Scientist: What surface of the target does this nanobody cover?

Colleague: Mostly a helical stretch, with a neighbouring strand and loops, on a MoaD/ThiS family protein from Ignisphaera aggregans. Every structure and outcome here is a computed prediction, with no measurement behind it.

Scientist: The target sequence is: MSSYRVSIIVKLTFLGHLKDIIGVKFLDIQISSKVKLGEFLRLALGMYPSLNRLLNNEGHITGEEVLVLINGIDINVFEDPYSELYIENSDEITFIPITHGGLTLLLG

The starting nanobody is: EVQLVESGGGLVQAGGSLRLSCVASGITLSSDLLAWYRQPPGNERDWVATILGDITQYADSVKGRFTVSRDNAKNTLYLQMNSLEPEDTATYYCWDVDYNIWGQGTLVTVSS

Computed backbone of the complex, before any changes:
Amino acid sequence: MSSYRVSIIVKLTFLGHLKDIIGVKFLDIQISSKVKLGEFLRLALGMYPSLNRLLNNEGHITGEEVLVLINGIDINVFEDPYSELYIENSDEITFIPITHGGLTLLLG
Amino acid sequence: EVQLVESGGGLVQAGGSLRLSCVASGITLSSDLLAWYRQPPGNERDWVATILGDITQYADSVKGRFTVSRDNAKNTLYLQMNSLEPEDTATYYCWDVDYNIWGQGTLVTVSS
């Protein structure tokens, strides 16, 4: 029996002016196993250097005002999202700009 | 001074193999996020492979043919390229993502 390689495909979406910063609205990122959010974002940074406009070298959002949603859930509801959250197949990660330095409520 | 130096490029016939090396000085690669990129003539720099610890990732165009690895004792990143195709012709660069340092590149030419 041949073994099938399991692929995890994650869609990153950049809303508002972020698509102009990154250069695309969507990225599909393939990884070989599920990883923590921080590790995932570091791997994505290695694949797409333009992400350094939003992420530091640890894969964390830099000083820009950006919300990160995973499957519609703001990661900031977790105490340590980069270490607590695992990225799995078909996850969607959305990057949303905050225009006035405060929290922007988005209706899901 | 932190430096990355690629080597191992050259002219090879289609179907052949090459191993590229990227030797680091001034830093230790062992825990860093490392990548190989390539720039075909007249084109933009394209992602080839990434390694972080034991996790490796590959562009679809090289999957099954290329293998990225690291030798911590030699402080060296490798790219083993098998079953080379003319479309693999490019200058290959290593990138230490954590330090944001690129090498100068090594040219690979695959003849049809």

Numbering runs sequentially along each chain, not by an antibody scheme. The first variant is Leu52Tyr + Thr56Ser + Val97Gln. In CDR2, Leu52 rests on target Arg42 and Leu43, and Thr56 grazes target Ser32; in CDR3, Val97 meets target Leu45. How does it fare?

Colleague: It scores below the starting design, with no dependable binding pose. Added bulk at 52 or polarity at 97 may disturb the packing, but the effects can't be separated.

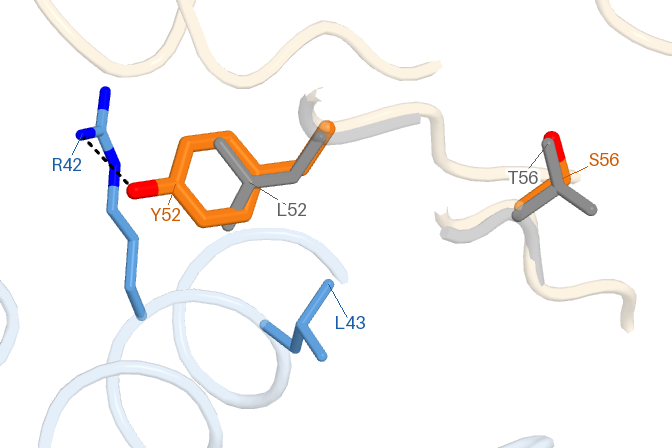
Leu52Tyr and Thr56Ser near target Arg42 and Leu43, with old side chains gray, new ones orange and target residues blue. Dashes in these pictures mark polar contacts in a single prediction; the description keeps to bonds found in a majority of the models.

Scientist: What about Asp98Leu? This CDR3 aspartate forms a salt bridge with target Arg42, and its backbone hydrogen-bonds to target Asn57.

Colleague: That scores above the start and becomes the current lead. Leucine keeps the backbone bond and packs against Asn57, perhaps offsetting the lost salt bridge. Binder Gln57 also loses its hydrogen bond to the backbone of target Gln30.

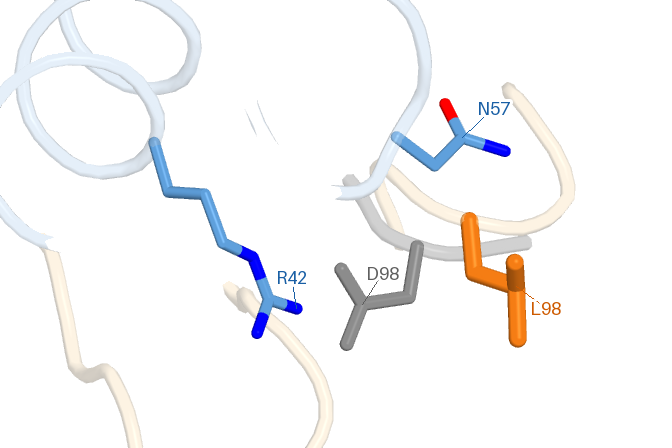
Asp98Leu with target Arg42 and Asn57.

Scientist: And Val97Thr, where valine lies against target Leu45?

Colleague: Far below the current lead, without a reliable pose. Threonine is nearly valine's shape but trades a methyl for a hydroxyl, so this spot probably needs a nonpolar side chain.

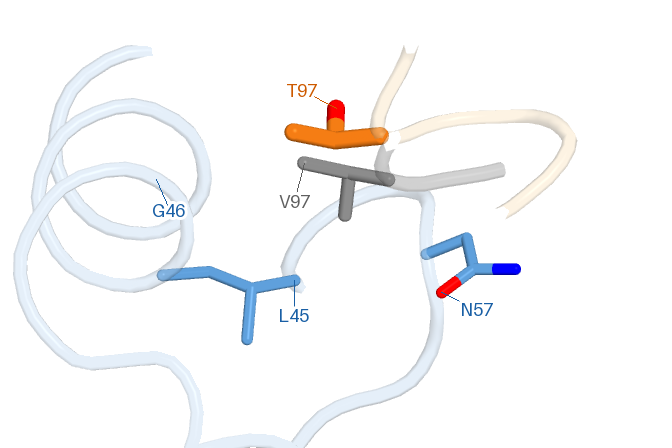
Val97Thr with target Leu45, Gly46 and Asn57.

Scientist: Next is Leu33Arg + Gln57Leu + Asn100Arg. Leu33, in CDR1, leans on target Arg42. Gln57, in CDR2, contacts target Ile31 and Leu43 and now hydrogen-bonds to the backbone of target Ser32. Asn100, in CDR3, brushes target Asn52.

Colleague: The variant falls far below the current lead, and its placement is uncertain. Arginine at 33 could repel Arg42, and a leucine side chain cannot hydrogen-bond, though neither effect is isolated.

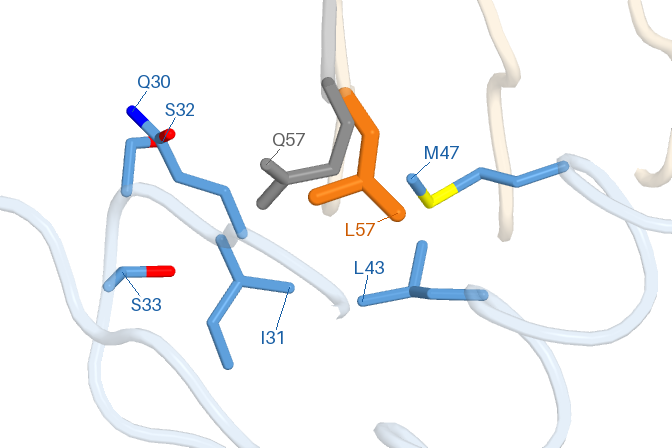
Gln57Leu, overlaid on the earlier pose, near target Ile31, Ser32 and Leu43.

Scientist: Suppose Gln57Phe alone replaces that glutamine beside target Ile31, Ser32 and Leu43?

Colleague: It scores far below the current lead, and no convincing complex emerges. The ring may be too bulky, and it offers the Ser32 backbone no hydrogen bond.

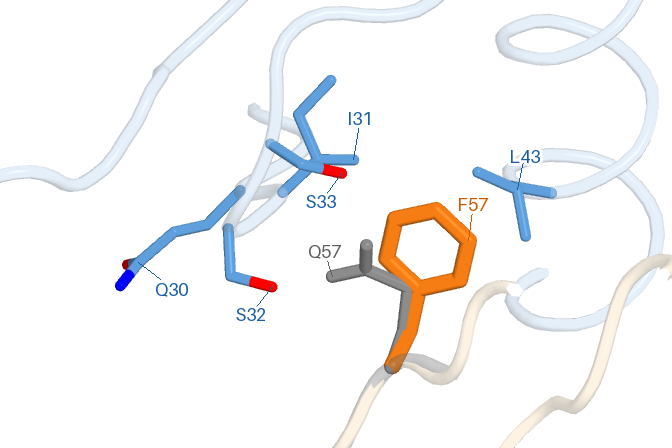
Gln57Phe, overlaid on the earlier pose, near target Ile31, Ser32 and Leu43.

Scientist: And Gln57Glu, starting from the same contacts?

Colleague: This scores far above the current lead and takes its place. Glutamate hydrogen-bonds to both the backbone and side chain of target Ser32, while packing against it and target Ile31, Leu43 and Met47. A carboxylate with glutamine's reach seems well suited to accepting both bonds. Binder Tyr37, Trp95 and Trp102 gain packing on target Gly46, Leu45 and Pro49 respectively, though Leu98 loses its backbone bond.

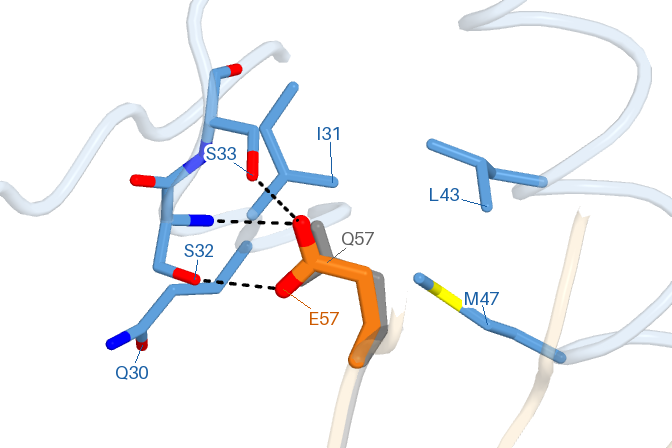
Gln57Glu with target Ile31, Ser32, Leu43 and Met47.

Scientist: What does Asp32Gly + Leu33Ile + Ala35Glu do? Binder Asp32 has a salt bridge to target Arg42, Leu33 packs against that arginine, and Ala35 just reaches target Gly46.

Colleague: It lands far below the current lead, with no trustworthy pose. The salt bridge is removed, and a long charged side chain may not fit near Gly46, but any of the replacements could be responsible.

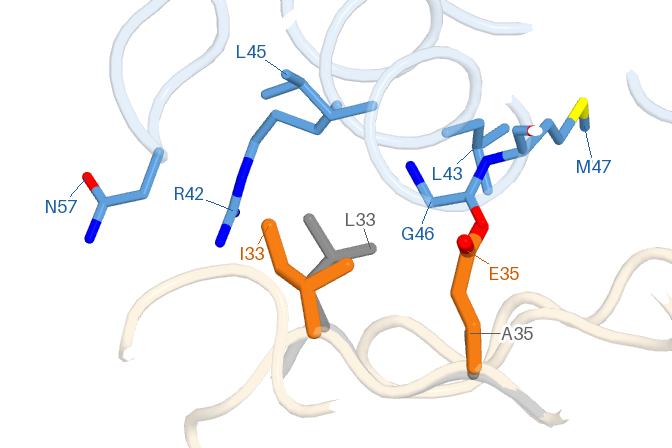
Leu33Ile and Ala35Glu, overlaid on the earlier pose, near target Arg42, Leu43 and Gly46.

Scientist: How about Ile55Leu in CDR2? The isoleucine currently touches target Leu43.

Colleague: It scores about level with the current lead and isn't kept. Leucine also reaches target Val35 and Glu39, yet the wider contact brings no clear gain. Either aliphatic shape seems acceptable.

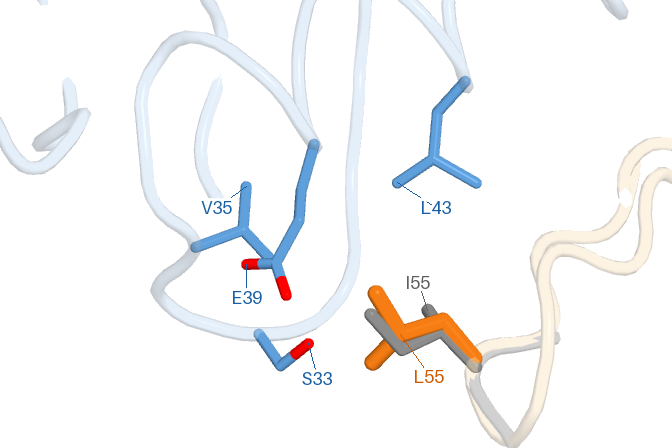
Ile55Leu with target Val35, Glu39 and Leu43.

Scientist: Consider Asp32Glu + Leu33Phe + Glu57Leu. The first two binder residues hold target Arg42, by salt bridge and packing, while Glu57 bonds to target Ser32.

Colleague: The score is far below the current lead's, and the pose is unresolved. Losing Glu57's hydrogen bonds is a plausible cause, although the larger side chains beside Arg42 could contribute.

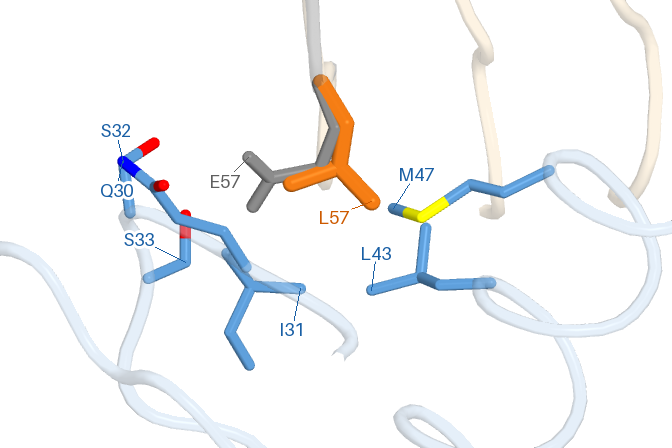
Glu57Leu, overlaid on the earlier pose, near target Ile31, Ser32 and Met47.

Scientist: And Asn100Asp, where asparagine only skims target Asn52?

Colleague: Essentially a tie, so the current lead stays. Aspartate makes the same marginal contact, suggesting this position contributes little.

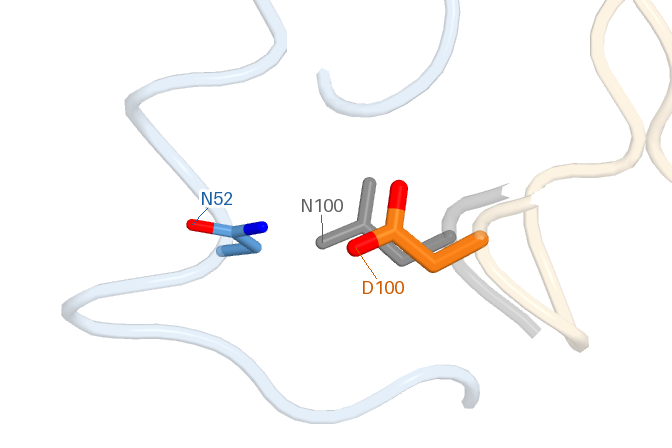
Asn100Asp with target Asn52.

Scientist: What happens with Leu33Thr, replacing the leucine that lies against target Arg42?

Colleague: It scores far below the current lead. The shorter threonine hardly reaches Arg42, binder Asp32 loses its salt bridge, and Trp102 leaves target Pro49. Val97 regains target Leu45 and Leu98 its backbone bond, but these apparently don't make up for the looser hold on the arginine.

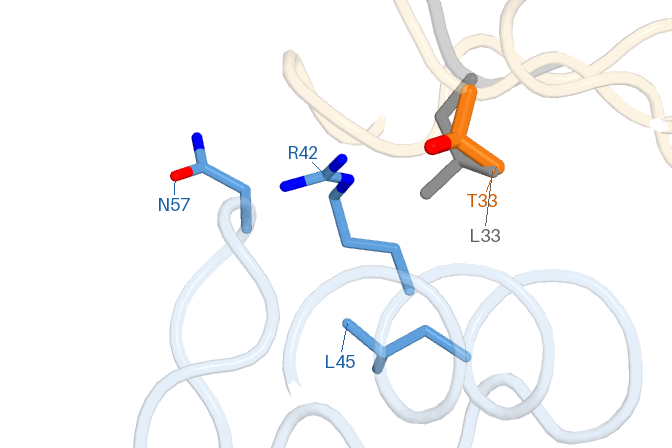
Leu33Thr with target Arg42, Leu45 and Asn57.

Scientist: Now take Leu33Thr + Ile55Leu + Leu98Asp. In the current lead, those positions pack against target Arg42, Leu43 and Asn57 respectively.

Colleague: Together they score above the current lead, and all three are carried forward. Thr33 now hydrogen-bonds to Arg42, Asp98 restores its salt bridge to it while touching Asn57, and Leu55 covers target Val35, Glu39 and Leu43. Binder Ser31 adds a backbone bond to Arg42, and Thr50 and Val97 gain packing, while Asp32's salt bridge and Trp102's contact disappear. A polar network around the arginine may explain why threonine suits this setting, but no single replacement can take the credit.

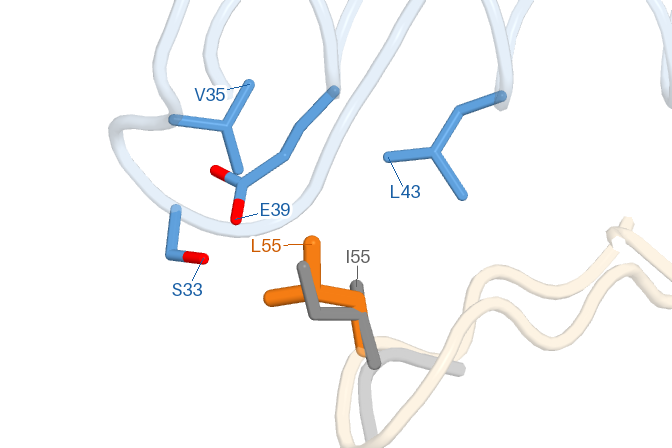
Ile55Leu with target Val35, Glu39 and Leu43.

Scientist: What of Ser31Gly + Asp32Asn + Gly53Asp? Binder Ser31 bonds to target Arg42 through its backbone, Asp32 now only grazes it, and Gly53 has no consistent partner.

Colleague: Roughly even with the current lead, which remains. The contacts are unchanged, probably because glycine can make the same backbone bond and the other positions are peripheral.

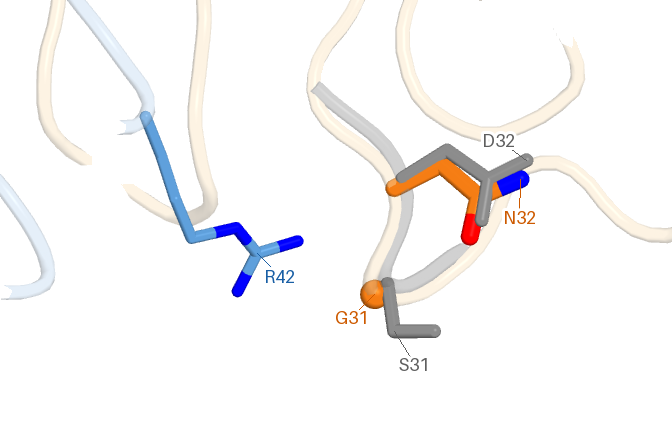
Ser31Gly and Asp32Asn with target Arg42.

Scientist: And Asp98Glu? The aspartate pairs with target Arg42 and rests on target Asn57.

Colleague: It comes in below the current lead. Both contacts survive, so they don't explain the drop; the longer side chain may fit less comfortably.

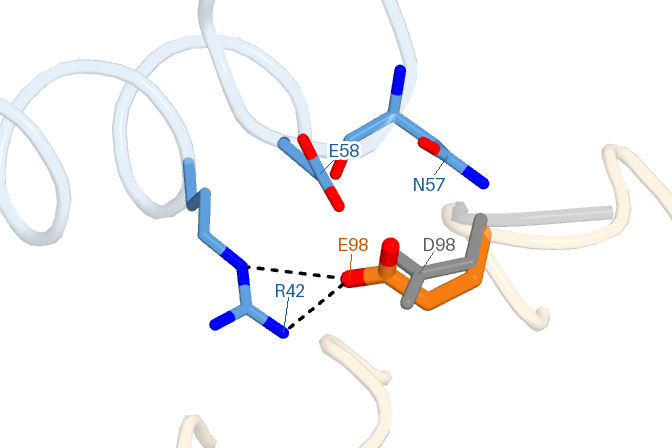
Asp98Glu with target Arg42, Asn57 and Glu58.

Scientist: How does Ser31Asp fare, given that serine's backbone bond to target Arg42?

Colleague: It scores much the same as the current lead and isn't adopted. The bond persists, as it did with glycine, so the side chain seems to matter little.

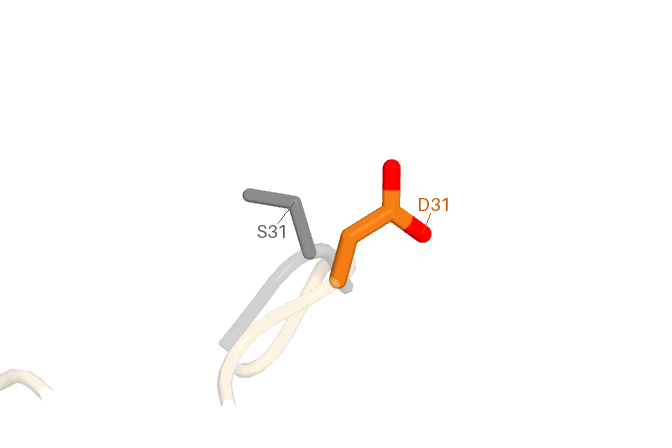
Ser31Asp, with no target residue near enough to be drawn.

Scientist: Then Asp32Tyr + Leu52Gly + Leu55Lys? Binder Asp32 brushes target Arg42. Leu52 and Leu55 both cover target Glu39 and Leu43, with the first also on Arg42 and the second on target Val35.

Colleague: That ends up far below the current lead, with no credible pose. Removing one leucine side chain and putting a charge in place of the other likely strips the cover from Leu43, though the tyrosine may also matter.

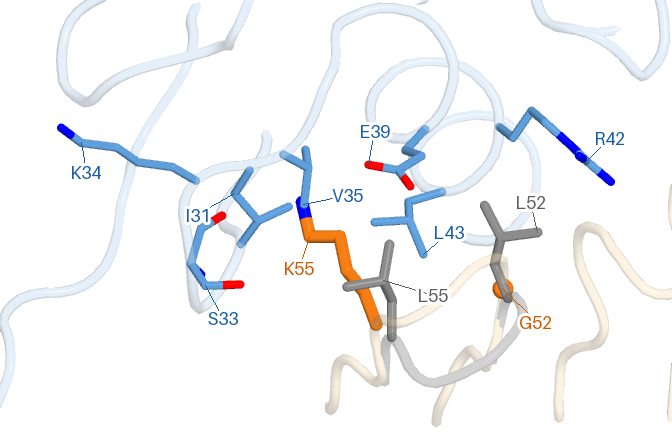
Leu55Lys and Leu52Gly, overlaid on the earlier pose, near target Val35, Glu39, Arg42 and Leu43.

Scientist: And Glu57Phe, where glutamate bonds to target Ser32 and packs against target Ile31, Leu43 and Met47?

Colleague: It scores far below the current lead and cannot be placed with confidence. As before, the ring presumably cannot substitute for a hydrogen-bonding tip, despite the nonpolar neighbours.

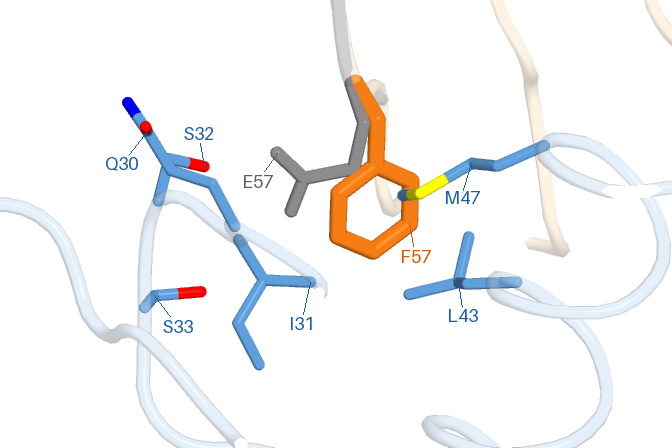
Glu57Phe, overlaid on the earlier pose, near target Ile31, Ser32, Leu43 and Met47.

Scientist: Which design is best overall?

Colleague: The one carrying Leu33Thr + Ile55Leu + Gln57Glu, with the original Asp98 restored. It scores far above the start and has a confidently predicted interface. Its sequence is: EVQLVESGGGLVQAGGSLRLSCVASGITLSSDTLAWYRQPPGNERDWVATILGDLTEYADSVKGRFTVSRDNAKNTLYLQMNSLEPEDTATYYCWDVDYNIWGQGTLVTVSS

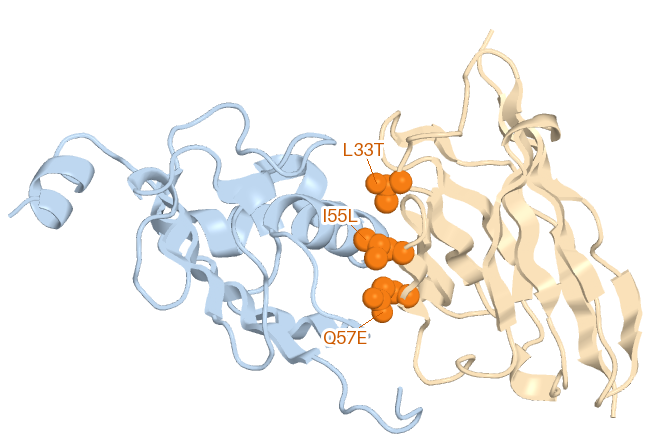
The final complex, with the target pale blue, the binder pale orange and side chains that differ from the start as orange spheres.

Scientist: So what does this target want from a binder?

Colleague: The predictions favor glutamate at binder position 57, hydrogen-bonding to target Ser32. Around target Arg42 they favor Thr33 with Asp98, in a design that also carries Leu55; threonine introduced alone fares much worse.

The nonpolar contacts come from Leu52 and an aliphatic residue at 55 over target Leu43, and Val97 against target Leu45. Binder Tyr37, Trp47 and Trp95 cover the target's stretch from Leu45 to Pro49, though they were never varied. Binder positions 31, 53 and 100 appear tolerant.

The predictions argue against phenylalanine at 57, threonine at 97 and glutamate at 98. Leucine at 57 and loss of the aliphatic pair at 52 and 55 also look unfavorable, although those appeared only alongside other replacements.